User: The target is a phage tail assembly protein from Enterobacteriaceae: MNKENVVTLDKPVVRGEQIIDQVTLMKPTAGTLRGVSLAAVANAEVDALIKVLPRMTAPMLTEQELAALELPDLVALAGKVVGFLSPSSAQ
The starting binder is a nanobody: EVQLVESGGGLVQPGGSLRLSCAASGGTISGGTIGWFRQAPGKEREFVAAITVSRGRTAYADSVKGRFTISADNSKNTAYLQMNSLKPEDTAVYYCAKSENNEITDWGQGTLVTVSS

The two are predicted to dock like this:
């Protein structure tokens, strides 16, 4: 039941006959960020997030789907991404 | 498994309104997402609307946004689709579905909506 890397979308993403309302974020490696500025990701720049998130979401969200997210959902995903870049002291 | 039964379909003139119901039994709708899909003759089944029942958040296909409203009543274990300003292109069999963990787990049998002069 522990879902610390799961984001529940406020507005579902619909893909054909699939309704996606939960997205798991996988921990990125350096390979995940390849071709994307680490500083831009760390600053939660929208263009950087749209490039990185398809590589670290399950189910995979496309750039088009990410560009269509309402801001609260994008911010929730961004928070997880940025959290992976910081030293964690979570207890 | 949850069983889903749609009702409320029928014949209506363009510009008219219908309210579809999706009654659930054998399980609750409150733990998941309820969606409405439709299939017109000769076409693939397409998404219409969804509601994440616990949060009350909704999504709509562009073709119905502003005309259709999805809702849920947890006390009656039922989801609704209010369809206003109906057009002939809304003619289809309408199915409700329950989604859990990003997958549809249950489909209803469908209810026919015909919009014709």
């Amino acid at each position: 039941m522990n879902k610390e890397n799961v984001v529940t979308l406020d507005k579902p993403v619909v893909r054909g006959e699939q309704i996606i309302d939960q997205v798991t974020l996988m921990k990125p490696t350096a390979g995940t960020l390849r071709g994307v500025s680490l500083a831009a990701v760390a600053n939660a720049e929208v263009d950087a997030l749209i490039k990185v998130l398809p590589r670290m979401t399950a189910p995979m969200l496309t750039e088009q789907e990410l560009a269509a997210l309402e801001l609260p959902d994008l911010v929730a995903l961004a928070g997880k991404v940025v959290g992976f870049l910081s030293p964690s002291s979570a207890q | 498994e949850v069983q889903l039964v749609e009702s409320g379909g029928g014949l209506v003139q363009p510009g008219g309104s219908l309210r579809l119901s999706c009654a659930a039994s054998g399980g609750t709708i409150s733990g998941g997402t309820i969606g409405w899909f439709r299939q017109a003759p000769g076409k693939e089944r397409e998404f219409v609307a969804a509601i994440t029942v616990s949060r009350g958040r909704t999504a709509y296909a562009d073709s119905v946004k502003g005309r259709f409203t999805i809702s849920a009543d947890n006390s009656k274990n039922t989801a609704y689709l209010q369809m206003n300003s109906l057009k002939p292109e809304d003619t289809a069999v309408y199915y409700c579905a329950k989604s859990e963990n990003n997958e549809i787990t249950d489909w209803g049998q469908g209810t026919l909506v015909t919009v014709s002069s």
How does it sit?

Reply: All structures and binding outcomes here are computer predictions, not measurements. Numbering runs sequentially along each chain. The binder's T33, A50 and S99 surround target I19, while framework R45 pairs with target E17. CDR2 reaches target T8, D10 and K11, and CDR3 hydrogen-bonds along target Q18 to Q22.

User: Binder R57, in CDR2, forms a salt bridge with target D10. Does R57G make the binder less sticky?

Reply: No, it is predicted to be stickier, and becomes the current lead. Glycine only grazes target D10 and P12, but binder R55 takes over the bridge, so one arginine seems sufficient.

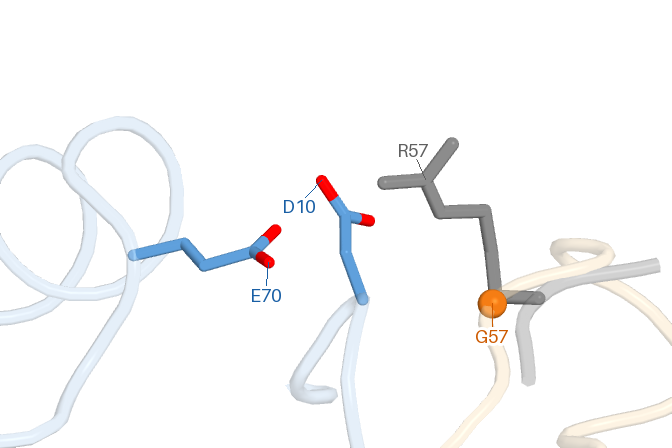
R57G near target D10 and E70, with old side chains gray, new ones orange and target residues blue. Throughout, dashed lines are the polar contacts of just the one model drawn; the text follows the consensus of the predictions, so the two can differ.

User: Binder R55 also rests on target T8. Is R55L an improvement?

Reply: No, a predicted regression. Leucine keeps the T8 contact but cannot pair with target D10, which probably explains the loss.

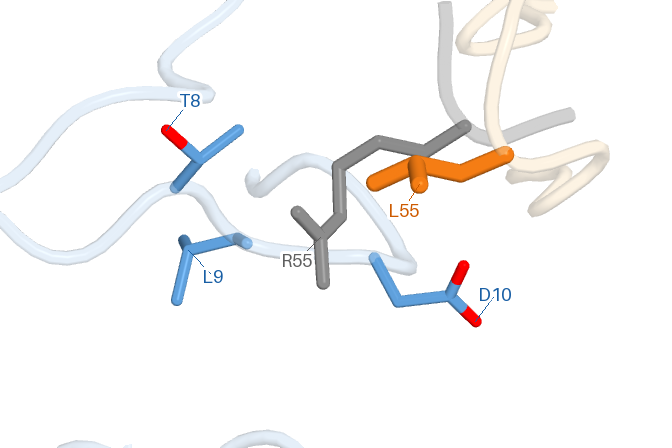
R55L beside target T8, L9 and D10.

User: In CDR2, A50 touches target I19. Would A50Y hurt the grip?

Reply: No, predicted binding holds steady, so the lead stays. Tyrosine contacts target K11, P12, V14 and I19 and hydrogen-bonds to P12's backbone. Losses elsewhere, including binder T33's hydrogen bond to target D21, may offset this.

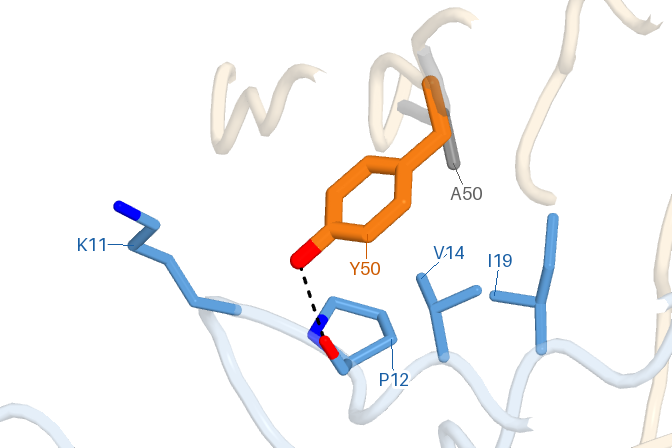
A50Y with target K11, P12, V14 and I19.

User: Binder T52 skims target L9, D10, P12 and D21, while CDR3's N101 and E103 graze target Q22 and Q18. True or false: A50Y/T52I/N101R/E103R changes binding very little.

Reply: False; predicted binding improves, and all four changes carry forward. Y50 and I52 both pack on target P12, while the arginines make little contact. Covering the proline may help, but tyrosine alone was neutral and the others are not isolated.

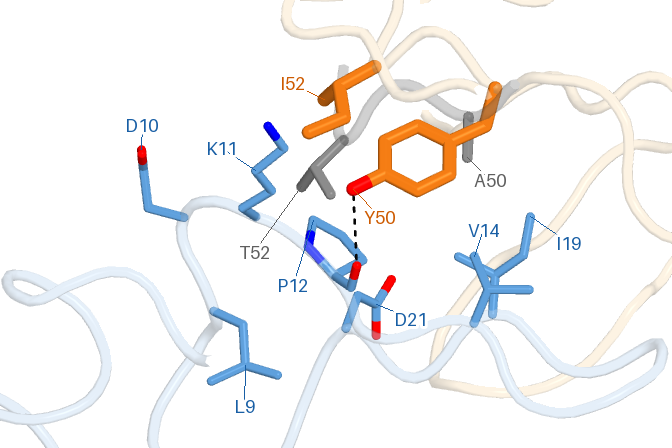
A50Y and T52I around target P12, V14 and I19.

User: In CDR1, T33 lies against target I19. With T33V, is it gain, loss or no real change?

Reply: No real change is predicted, and the lead stays. The similarly sized valine keeps that contact, suggesting the hydroxyl is dispensable.

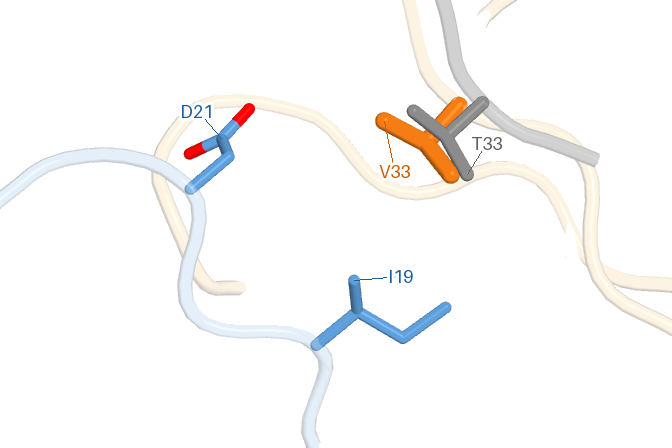
T33V near target I19 and D21.

User: Binder T58 has no steady contact, S99 touches target I19, and E100 grazes target D21. Binder N102 hydrogen-bonds to target Q18, D21 and Q22. True or false: T58N/S99H/E100I/N102F would cost binding.

Reply: True, the predicted loss is large, and no reliable binding pose emerges. Phenylalanine cannot make asparagine's side-chain hydrogen bonds, and histidine may crowd target I19, but the cause is unresolved.

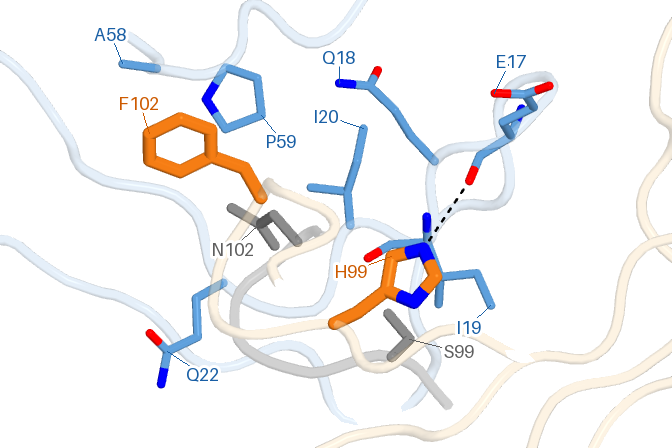
N102F and S99H by target Q18, I19, I20 and Q22.

User: Binder Y50 covers target P12, V14 and I19. Does Y50R make it less sticky?

Reply: Yes, less sticky in the prediction. The pose shifts, and arginine bridges to target D21 and bonds to L9's backbone, but loses V14 and the P12 hydrogen bond. A ring probably suits this hydrophobic patch better.

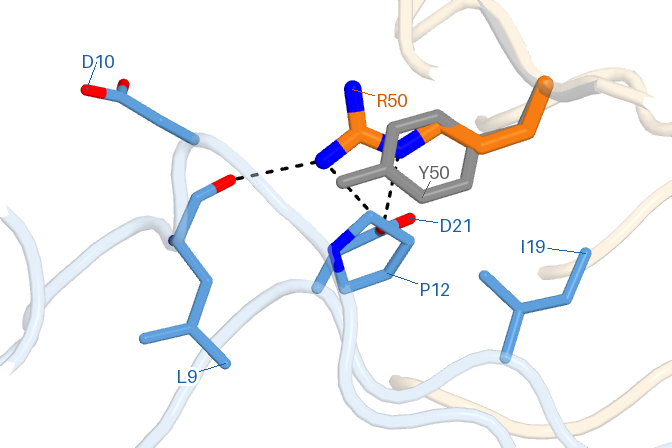
Y50R near target L9, P12, I19 and D21, with the old binder overlaid on the new pose.

User: Binder S99 sits against target I19. Does S99D improve binding?

Reply: No, it is a large predicted regression. Aspartate still touches I19 but lies close to target D21, so the negative charges probably repel. Binder T33 also loses its I19 contact.

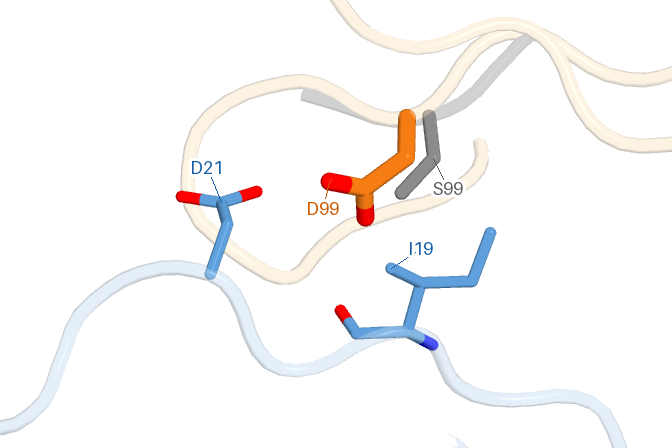
S99D beside target I19 and D21.

User: Binder T33 touches target I19, I52 touches target P12, and CDR1's G35 has no steady partner. Would T33V/G35A/I52F hurt the grip?

Reply: No, it is predicted to improve it, giving a new lead. F52 spreads across target T8, L9, P12 and D21, while V33 keeps I19 and A35 brushes it. The ring's wider coverage is a plausible reason, though alanine may contribute; valine alone was neutral earlier.

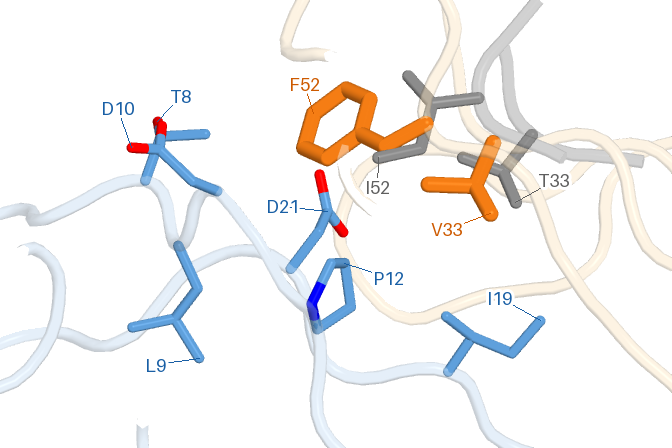
I52F and T33V near target T8, L9, P12, I19 and D21.

User: Binder Y50 bonds to target P12's backbone, N102 to target D21's and Q22's, and I104 rests on target E17. True or false: Y50F/N102D/I104L makes little difference.

Reply: False; predicted binding deteriorates sharply, with no dependable pose. These conservative-looking changes remove two side-chain hydrogen-bond donors and add negative charge near target D21. Any of that could be responsible.

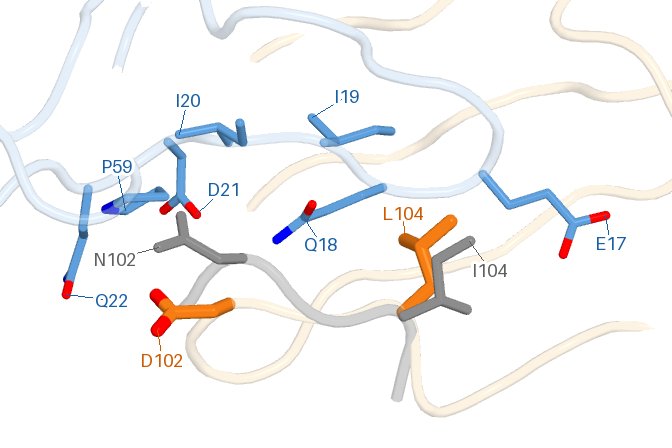
N102D and I104L along target E17 to Q22, with the variant overlaid on the earlier pose.

User: Binder Y50 and F52 flank target P12, G57 grazes target D10, and R101's backbone bonds to target D21. Gain, loss or no real change for Y50H/F52G/G57D/R101T?

Reply: A large predicted loss. Histidine retains only target P12 and I19, glycine makes no steady contact, and the other two make glancing ones. Reduced aromatic packing and an acid near target D10 may both count.

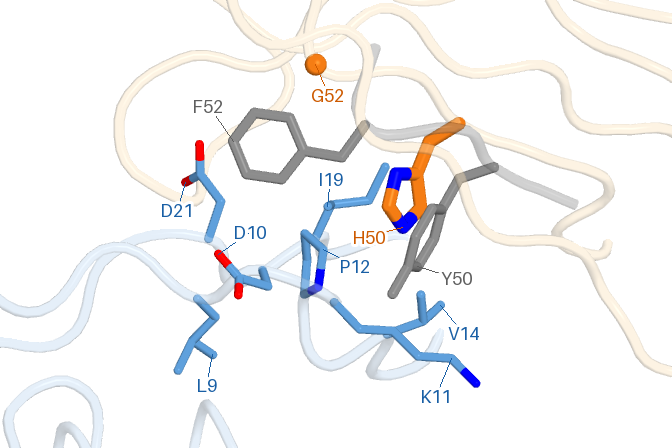
Y50H and F52G around target L9, P12, V14 and I19.

User: Binder F52 covers target T8, L9, P12 and D21, and R55 pairs with target D10. R101 and I104 meet target D21 and E17. True or false: F52Y/R55N/R101F/I104L would cost binding.

Reply: True, and heavily in the prediction. Tyrosine keeps only target P12, and asparagine trades the salt bridge for a bond to D10's backbone. F101 and L104 preserve their predecessors' contacts, so the CDR2 changes look the likelier cause.

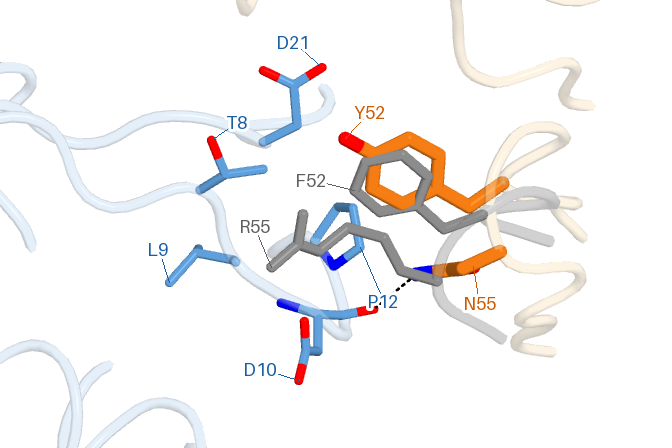
F52Y and R55N near target T8, D10 and P12.

User: Binder R101 holds target D21 through its own backbone. Is R101N less sticky?

Reply: No, it is predicted to be about equally sticky, so R101 stays. Asparagine keeps that bond and adds one to target Q22. Arginine's charge seems unnecessary here.

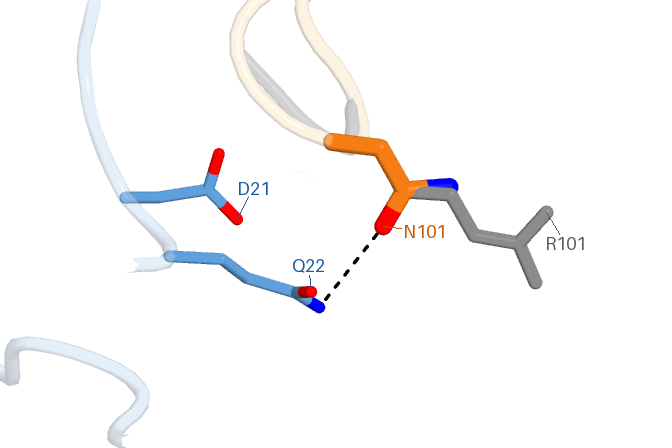
R101N beside target D21 and Q22.

User: Binder Y50 spans target K11, P12, V14 and I19. S99 also touches I19, and R103 grazes it. Is Y50R/S99G/R103Y an improvement?

Reply: No, a large predicted regression, without a trustworthy pose. Y50R alone hurt an earlier lead, so it probably contributes, but the other changes may too.

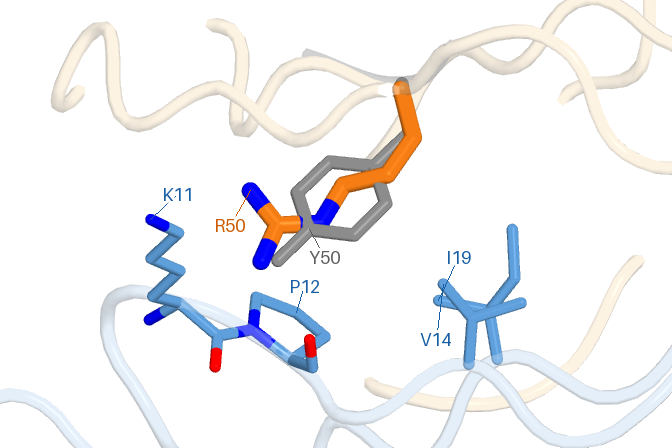
Y50R near target K11, P12, V14 and I19, with the variant overlaid on the earlier pose.

User: Y50A/G57R/R101N restores three starting residues, replacing those at target P12, D10 and D21 respectively. Would it hurt the grip?

Reply: Yes, it is expected to weaken greatly. R57 bridges to target D10 again, but A50 and N101 have no steady contacts, and binder V33 and F52 lose target I19 and T8. Tyrosine, neutral when first added, may now support its neighbours, although G57R could share the blame.

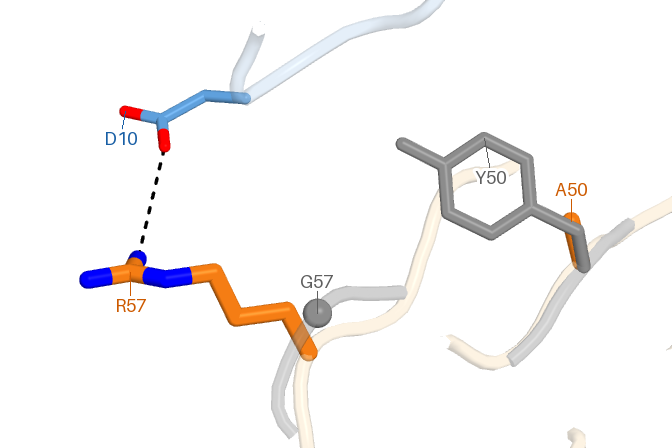
Y50A and G57R with target D10, the old binder overlaid on the new pose.

User: Binder R55 leans on target T8 and pairs with D10. True or false: R55A changes binding very little.

Reply: False; predicted binding deteriorates. Alanine only brushes target D10. As with leucine, the missing salt bridge is the likely reason.

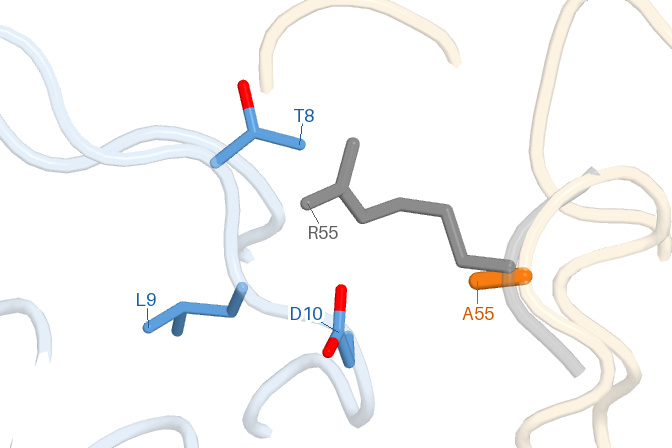
R55A beside target T8, L9 and D10.

User: Which design is best overall, and what does this target want?

Reply: The best carries T33V/G35A/A50Y/T52F/R57G/N101R/E103R, with far better predicted binding than the start and a confidently modelled interface.
Its sequence is: EVQLVESGGGLVQPGGSLRLSCAASGGTISGGVIAWFRQAPGKEREFVAYIFVSRGGTAYADSVKGRFTISADNSKNTAYLQMNSLKPEDTAVYYCAKSERNRITDWGQGTLVTVSS

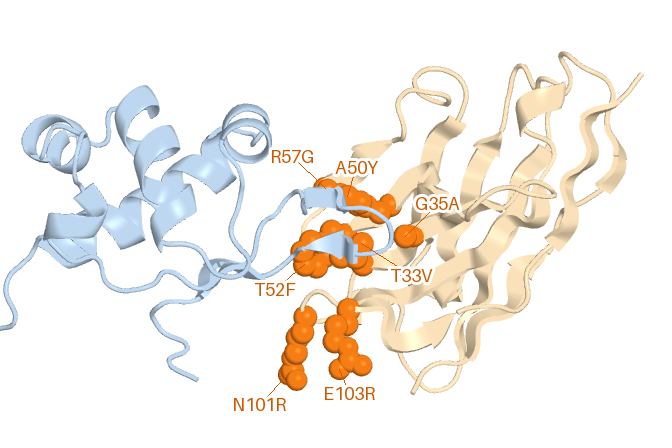
The final complex, with the target pale blue, the binder pale orange and changed side chains as orange spheres.

The predictions favor aromatic residues at binder positions 50 and 52, with tyrosine over target P12, V14 and I19 and phenylalanine reaching target T8 and L9. They favor arginine at 55 for target D10, with glycine at 57, and small uncharged residues at 33 and 99 against target I19.

Binder N102 hydrogen-bonds along the target's Q18 to Q22 strand and looks worth keeping, though it is never changed alone. Position 101 accepts arginine or asparagine. Binder F37, R45, I104 and W107 surround target E17, and F47 covers target V14, but their individual importance is untested.

The predictions argue against placing an acid near target D21, removing the charge at binder 55, or replacing Y50 with arginine.